# Mutating an antibody Fv against an acyl carrier protein

The target was an acyl carrier protein from a Nitrospiraceae bacterium.

Target sequence: MSEEINNVILDVLAKHTQIDREKVNLETRLNSIGVDSLMMVEIIFDLEERFDISIPDPEFVGQQNKQFETVADVVRVVKDLIEQQTAS

Starting Fv, numbered sequentially along each chain: VH: QVQLQQPGAELVKPGTSMKLSCKASGYDFTISLFHWVKQRPGQGLEWIGMILPEKGVAKYNENFKSKATLTVDKSSSTAYMQFSSLTSEDSAVYYCVRRAIDFGSIGYSMEYWGQGTTLTVSS VL: DIVLTQSPASLAVSLGQRATISCRASESLYWGGVDALHWYQQKPGQPPKLLIFRASNLQSGIPVRFSGSGSRTDFTLTINPVEADDVATYYCHQIMTVPFTFGSGTKLEIK

This is the structural model for those sequences.
């Protein structure tokens, strides 16, 4: 379950950045693979569709909490929201 | 400096389609999310959906998926909402709302509202 | 969908007194260390105006007599002291989960 989620997230990141999936790991910083604010919103929309979740407004996640610095941050956010939004 | 220009009023007949416009200025159109909000007279606010202009990707309130299509024209910096087959229940004020995409630069919400278009669907 | 229940539906307050408006969410709005709830003021013929973002943060240009508090499911907008210019309808709005719903509104009047 957890490894399946990681694999989907890595696939989405590779799709949008055009970087080989093998070159991306949990410690990878998003800006080091070309993920800017605009691409991050595109990735968020893709993740929302794939996992059937709602990720809070991108403006909300960026400024104060630094929710999306590394790949591990993306994994953590997605896993938290899946657990939170599918428990009902 | 940031402005969203919407037509003030539109009068249309039932069963027609039409497109509401929201022209942005003072801006970077591609680094913003555009939201649409419906308000019927004397009633509350309903979120319709949002669109990301760069690739035209949109998210919708399920209640509006069959009624509205969100699009953008990047060359004119204009967001659009197209209605299918209008009814009297579609009579409302429609707002466009711009929210900046910014993961690290601002200390407050960058949110701008158009003045709204009053749509009247009447035979 | 997350339902936002506002109370009261209408409120009459004397000038100089405190007004308190409640918003209860059907699910927690707490995420990433913040609450995904905004407060808006709307006067007739105008678009909504953002007052408070992320439950408790005062938007630029809004008087300090407006404040927001609460977390997770229970939120409060406080206007203290109430002035004549505050006659409006107030809405809470969540940005946690699509569709991004609004509360039903609270109409504030001066008595």
């Amino acid at each position: 379950m957890s490894e399946e989620i990681n694999n989907v997230i890595l696939d989405v990141l590779a799709k949008h950045t055009q970087i080989d999936r093998e070159k991306v790991n949990l410690e990878t910083r998003l800006n080091s693979i070309g993920v800017d604010s605009l691409m991050m919103v595109e990735i968020i929309f893709d993740l929302e569709e794939r996992f059937d979740i709602s990720i809070p407004d991108p403006e909300f996640v960026g400024q104060q909490n630094k929710q999306f610095e590394t790949v591990a941050d993306v994994v953590r956010v997605v896993k938290d929201l899946i657990e939170q939004q599918t428990a009902s | 400096q940031v402005q969203l220009q919407q037509p003030g009023a539109e009068l249309v007949k039932p069963g027609t389609s039409m497109k509401l416009s929201c022209k942005a200025s003072g801006y970077d159109f591609t680094i913003s999310l555009f939201h649409w909000v419906k308000q019927r007279p004397g009633q509350g606010l309903e979120w319709i959906g949002m669109i990301l202009p760069e690739k035209g990707v949109a998210k919708y309130n399920e209640n509006f998926k069959s009624k509205a299509t969100l699009t953008v024209d990047k060359s004119s910096s204009t967001a659009y909402m197209q209605f299918s087959s209008l009814t009297s229940e579609d009579s409302a004020v429609y707002y466009c709302v711009r929210r900046a995409i910014d993961f690290g630069s601002i200390g407050y919400s960058m949110e701008y509202w158009g003045q709204g278009t009053t749509l009247t669907v009447s035979s | 969908d997350i339902v936002l229940t506002q109370s009261p539906a209408s409120l009459a307050v004397s000038l100089g007194q405190r007004a308190t408006i409640s918003c209860r969410a059907s699910e927690s709005l707490y995420w990433g260390g913040v609450d995904a709830l905004h407060w808006y003021q709307q006067k007739p013929g105008q678009p909504p105006k953002l007052l408070i973002f992320r439950a408790s943060n005062l938007q630029s240009g809004i008087p300090v007599r407006f404040s927001g508090s609460g977390s997770r499911t229970d939120f409060t907008l406080t206007i203290n002291p109430v002035e004549a210019d505050d006659v409006a309808t107030y809405y809470c709005h969540q940005i946690m989960t699509v569709p991004f719903t609004f509360g039903s509104g609270t109409k504030l009047e001066i008595k």

Nothing was measured in the laboratory; all structures and effects on binding were computed predictions.

## 1. Heavy-chain K59→L and I106→L

The mutant carrying heavy-chain K59→L and I106→L was predicted to bind far worse than the starting Fv, which remained the incumbent. In CDR-H2, K59 had rested against target F45 and formed a salt bridge with target E48, whereas I106 in CDR-H3 had no consistent partner. The mutant could not be placed reliably on the target. Losing the charge pair was a plausible cause, although neither mutation was tested alone.

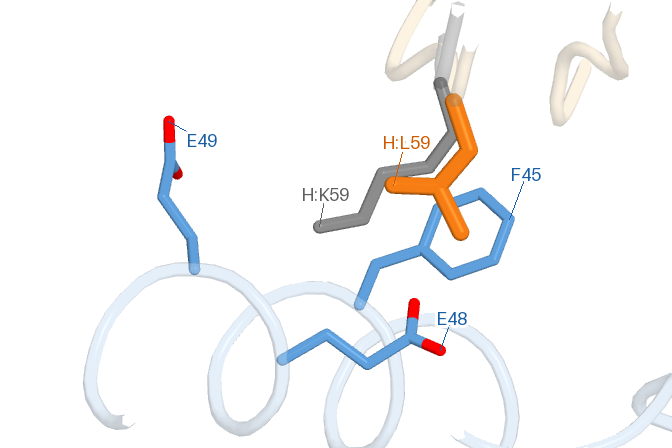
Heavy-chain K59→L, with the old side chain in gray, the new one in orange, and target F45, E48 and E49 in blue. Throughout, dashed lines are the polar contacts of just the one model drawn; the text counts only contacts that most of the models share.

## 2. Heavy-chain R99→F and light-chain T97→P

Together, heavy-chain R99→F and light-chain T97→P were predicted to impair binding, and both were dropped. R99 in CDR-H3 had formed a salt bridge with target D57, and T97 in CDR-L3 had touched target S54. Phenylalanine cannot supply the charge, and proline restricts the backbone. Either might have mattered, but the new binding mode was too uncertain to tell.

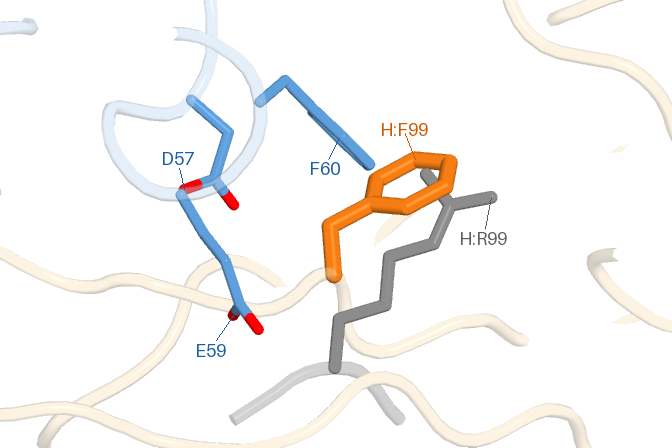
Heavy-chain R99→F with target D57, E59 and F60.

## 3. Heavy-chain G107→L

Heavy-chain G107→L underperformed the incumbent in silico and was set aside. This CDR-H3 glycine had no persistent contact with the target, and the mutant gave no dependable structure of the complex, so contacts did not explain the loss.

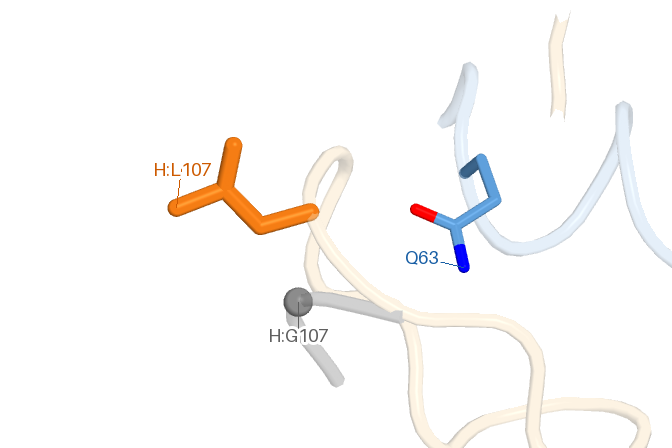
Heavy-chain G107→L with target Q63.

## 4. Heavy-chain D102→L and light-chain G33→L

Combining heavy-chain D102→L with light-chain G33→L was predicted to destabilize the complex, so the incumbent stood. D102 in CDR-H3 had only grazed target E59, G62 and Q63, as G33 in CDR-L1 had grazed target N65. Leucines may have suited these largely polar surroundings poorly, but their placement was unresolved.

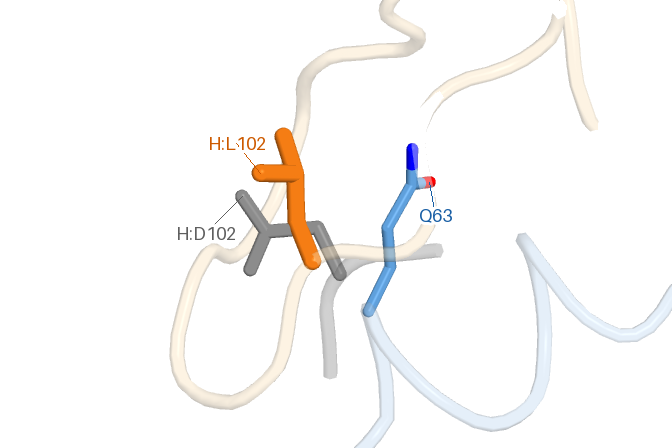
Heavy-chain D102→L with target Q63.

## 5. Heavy-chain G107→D

Heavy-chain G107→D left predicted binding about the same and was not kept. Like glycine, aspartate found no stable partner. Some contacts elsewhere disappeared without evident cost, including the hydrogen bond from heavy-chain S109 to target E59. Position 107 apparently did not require glycine, even though leucine had been unfavorable.

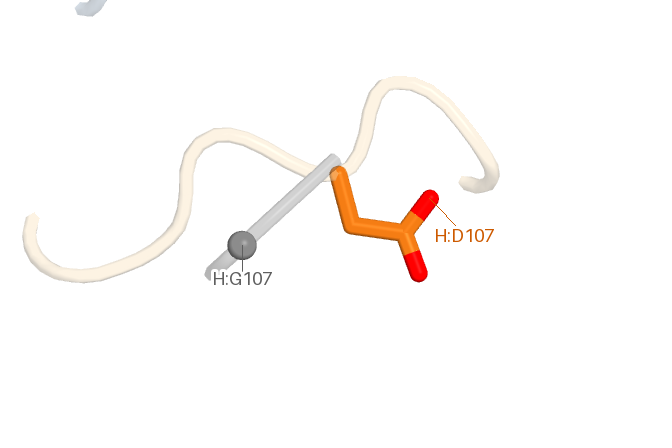
Heavy-chain G107→D, with the old binder overlaid on the new pose and no target residue near enough to draw.

## 6. Heavy-chain T30→I and light-chain A36→Y

Heavy-chain T30→I with light-chain A36→Y was predicted to improve binding greatly, and this mutant became the incumbent. In CDR-L1, alanine had reached only target F60, whereas tyrosine lay against P56, D57, F60 and V61. In CDR-H1, I30 gave up threonine's faint contact with target L38.

The Fv also shifted on the target. Heavy-chain H35 gained a hydrogen bond to target E59, and heavy-chain L33 and M50 gained packing against target E59 and P58, respectively, while heavy-chain R99 lost its salt bridge. The broad tyrosine ring offered a plausible explanation, but this pair did not separate the two mutations.

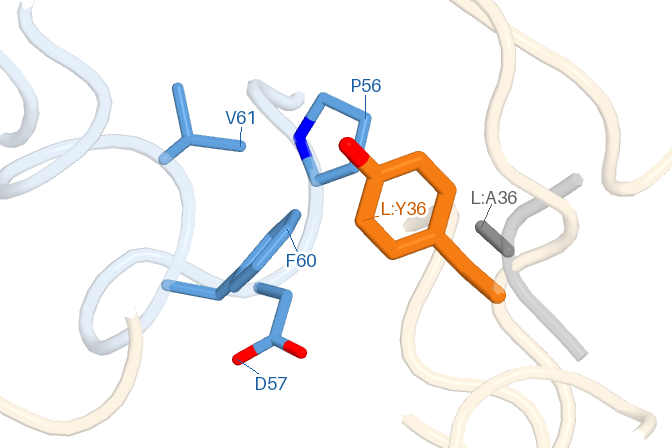
Light-chain A36→Y with target P56, D57, F60 and V61.

## 7. Heavy-chain G104→D

With heavy-chain G104→D, the Fv performed about as well as the incumbent in silico and did not replace it. This CDR-H3 position traded a marginal contact with target Q63 for one with Q64. Neighboring heavy-chain D102 and S105 gained backbone hydrogen bonds, while light-chain Y36 lost target V61. Extra hydrogen bonds thus did not guarantee a better prediction.

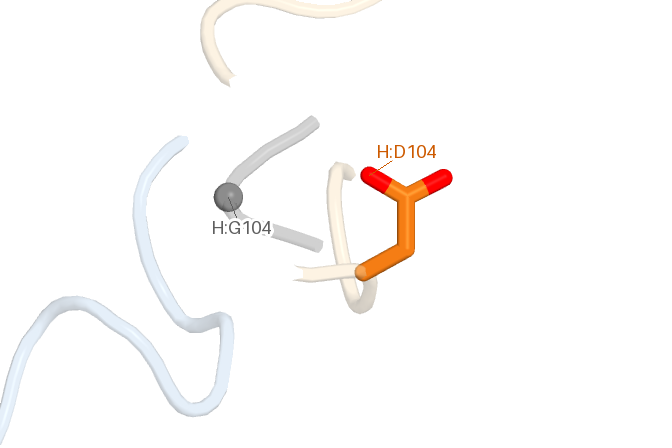
Heavy-chain G104→D, with the old binder superimposed on the new pose and no target residue in drawing range.

## 8. Light-chain Y36→T and H38→R

Light-chain Y36→T and H38→R, both in CDR-L1, were predicted to destabilize the complex severely and were discarded. Threonine kept only a glancing contact with target P56 from the patch that tyrosine had covered, and heavy-chain L33 lost target V41, F45 and E59. New salt bridges joined light-chain R38 to target E59 and heavy-chain R99 to target D57, but they apparently could not make up for the lost packing.

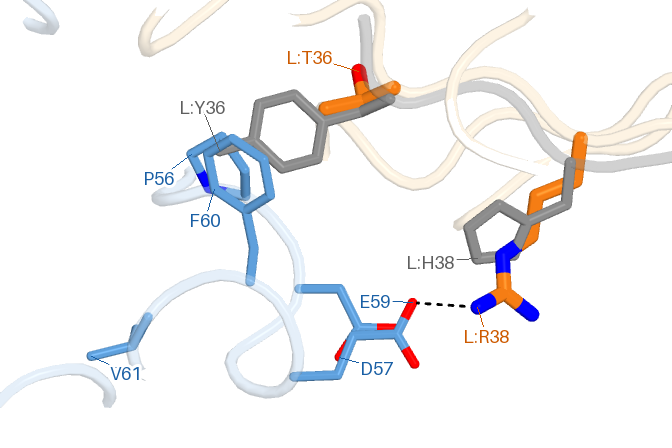
Light-chain Y36→T and H38→R with target P56, D57, E59, F60 and V61.

## 9. Light-chain W31→F

The light-chain W31→F mutant outperformed the incumbent in silico and took its place. In CDR-L1, tryptophan had spanned target loop residues P56, V61 and Q67 and helix residues V77 and L81. Phenylalanine released P56 and V61, kept the others and added D80. The smaller ring may have fitted better against the hydrophobic side chains of this helix.

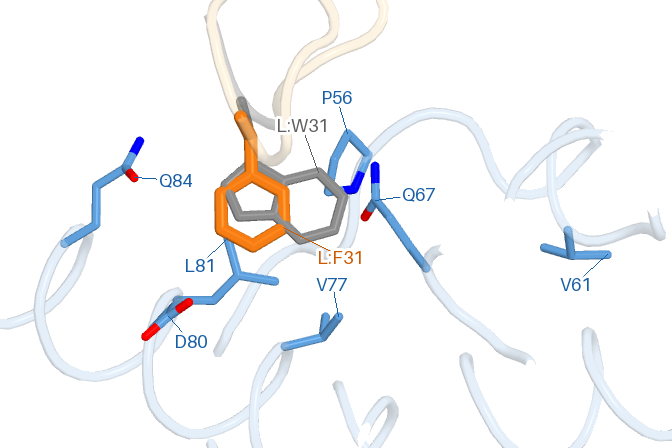
Light-chain W31→F with target P56, V61, Q67, V77, D80, L81 and Q84.

## 10. Heavy-chain L33→R and D102→L

An Fv bearing heavy-chain L33→R and D102→L was predicted to bind much worse and was rejected. L33 in CDR-H1 had nestled among target V41, F45, P58 and E59. Arginine kept F45 and P58 but reached toward target E48 and the I55 backbone, and the Fv shifted, breaking contacts made by heavy-chain H35 and M50.

In the incumbent, heavy-chain D102 hydrogen-bonded to target S37 and the backbones of E59 and G62; leucine merely leaned on E59. Both a charge in a largely hydrophobic patch and the loss of these bonds could have contributed.

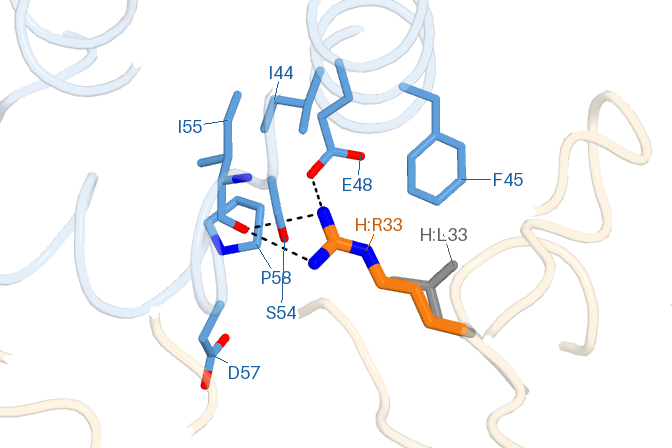
Heavy-chain L33→R, with the old binder overlaid on the new pose, among target residues including F45, E48, I55 and P58.

## 11. Light-chain Y36→L

On its own, light-chain Y36→L was predicted to impair binding sharply, so tyrosine stayed. In the incumbent, the ring covered target P56 and D57, whereas leucine met P56 and F60. Heavy-chain L33 also lost target V41, F45 and E59. Hydrophobicity alone seemed insufficient here, and tyrosine may have helped to seat both chains.

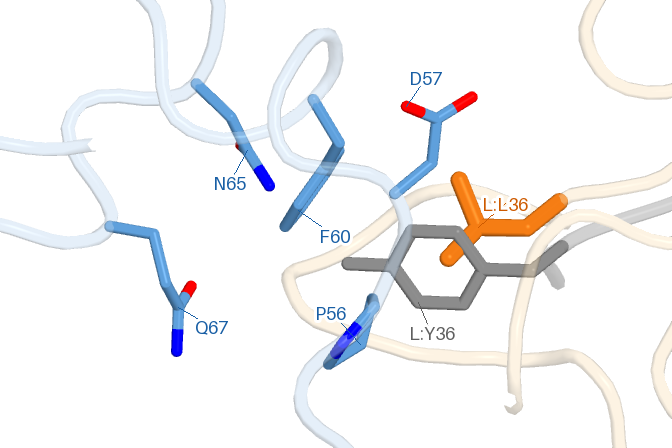
Light-chain Y36→L with target P56, D57, F60, N65 and Q67.

## 12. Light-chain Y30→F and F100→L

Pairing light-chain Y30→F with F100→L made little difference to predicted binding, and neither was retained. In CDR-L1, F30 made a backbone hydrogen bond to target Q84, which tyrosine had only brushed. In CDR-L3, L100 lost phenylalanine's contact with target P58, and I95 lost its backbone bond to target D57. Gains and losses may have canceled.

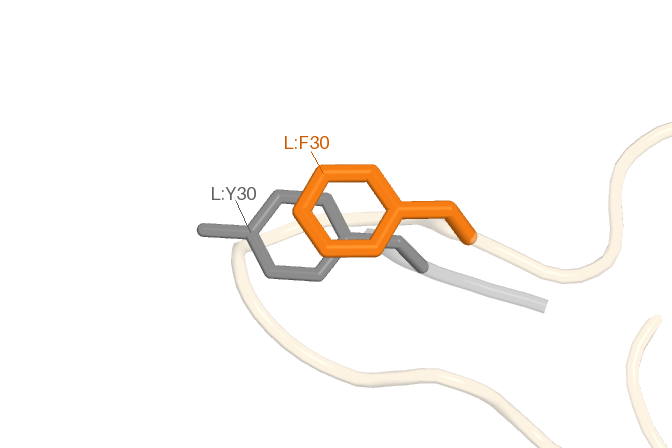
Light-chain Y30→F, with no target residue close enough to show.

## 13. Heavy-chain D102→T and light-chain Y36→T

The mutant with heavy-chain D102→T and light-chain Y36→T underperformed in silico by a wide margin, leaving the incumbent in place. T102 lost all of aspartate's hydrogen bonds to the target, and T36 scarcely reached target P56 and D57. This agreed with the earlier replacements of Y36, although the share due to each mutation was unknown.

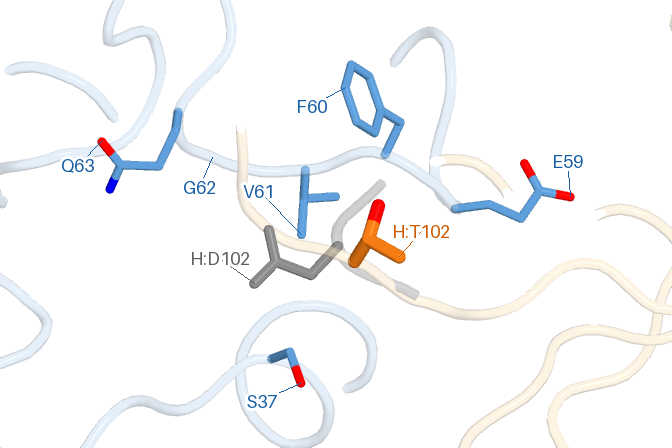
Heavy-chain D102→T with target S37 and E59 through Q63.

## 14. Heavy-chain F103→T and light-chain I95→T

Heavy-chain F103→T plus light-chain I95→T was predicted to stabilize the complex, giving a new incumbent. In CDR-H3, F103 had by then only skimmed target E59, and threonine made no lasting contact. In CDR-L3, T95 preserved the backbone hydrogen bond with target D57 and replaced isoleucine's packing with a further hydrogen bond to it. A hydroxyl plausibly suited that carboxylate better, though removing a little-used aromatic ring might also have helped.

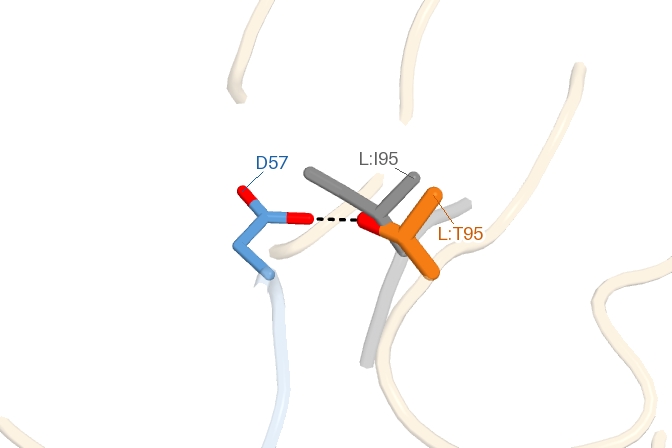
Light-chain I95→T with target D57.

## 15. Heavy-chain G107→D

In this background, heavy-chain G107→D was predicted to leave binding essentially unchanged and was not adopted. Glycine had lightly touched target Q64, while aspartate had no regular partner. Light-chain R54 lost its salt bridge with target D57 at no apparent cost.

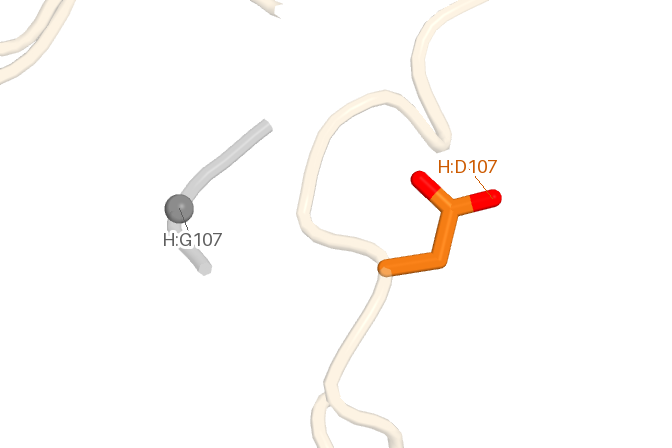
Heavy-chain G107→D, with the old binder laid over the new pose and no target residue near enough to appear.

## What the predictions favored

The best design was mutant 14, predicted to bind far better than the starting Fv, with a confidently modelled interface. It carried heavy-chain T30→I and F103→T and light-chain W31→F, A36→Y and I95→T.

Final Fv: VH: QVQLQQPGAELVKPGTSMKLSCKASGYDFIISLFHWVKQRPGQGLEWIGMILPEKGVAKYNENFKSKATLTVDKSSSTAYMQFSSLTSEDSAVYYCVRRAIDTGSIGYSMEYWGQGTTLTVSS VL: DIVLTQSPASLAVSLGQRATISCRASESLYFGGVDYLHWYQQKPGQPPKLLIFRASNLQSGIPVRFSGSGSRTDFTLTINPVEADDVATYYCHQTMTVPFTFGSGTKLEIK

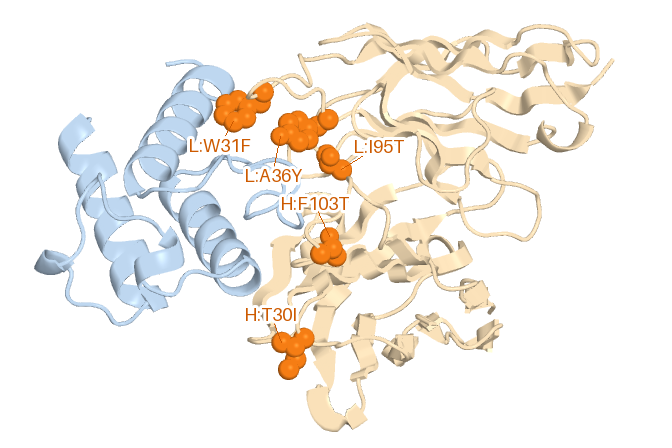
The final complex, with the target in pale blue, the binder in pale orange and the mutated side chains as orange spheres.

On the light chain, the predictions most clearly favored tyrosine at 36, against target P56 and D57, and phenylalanine over tryptophan at 31, against target V77, D80 and L81. Target D57 also drew polar partners: light-chain T95 and R54 and heavy-chain Y108.

On the heavy chain, the favored design set hydrophobic L33, M50, L52, V57 and I101 against the target patch formed by L38, V41, F45 and P58. Heavy-chain K55 and K59 paired with target E42 and E48, while heavy-chain H35 and D102 hydrogen-bonded to target E59 and S37.

Single mutations argued against leucine at light-chain 36 or heavy-chain 107. Paired mutations argued, less conclusively, against threonine at light-chain 36, arginine at heavy-chain 33, and removing the charges of heavy-chain K59, R99 or D102. Overall, the predictions favored preserving the packing of light-chain Y36 and heavy-chain L33 over trading it for new salt bridges.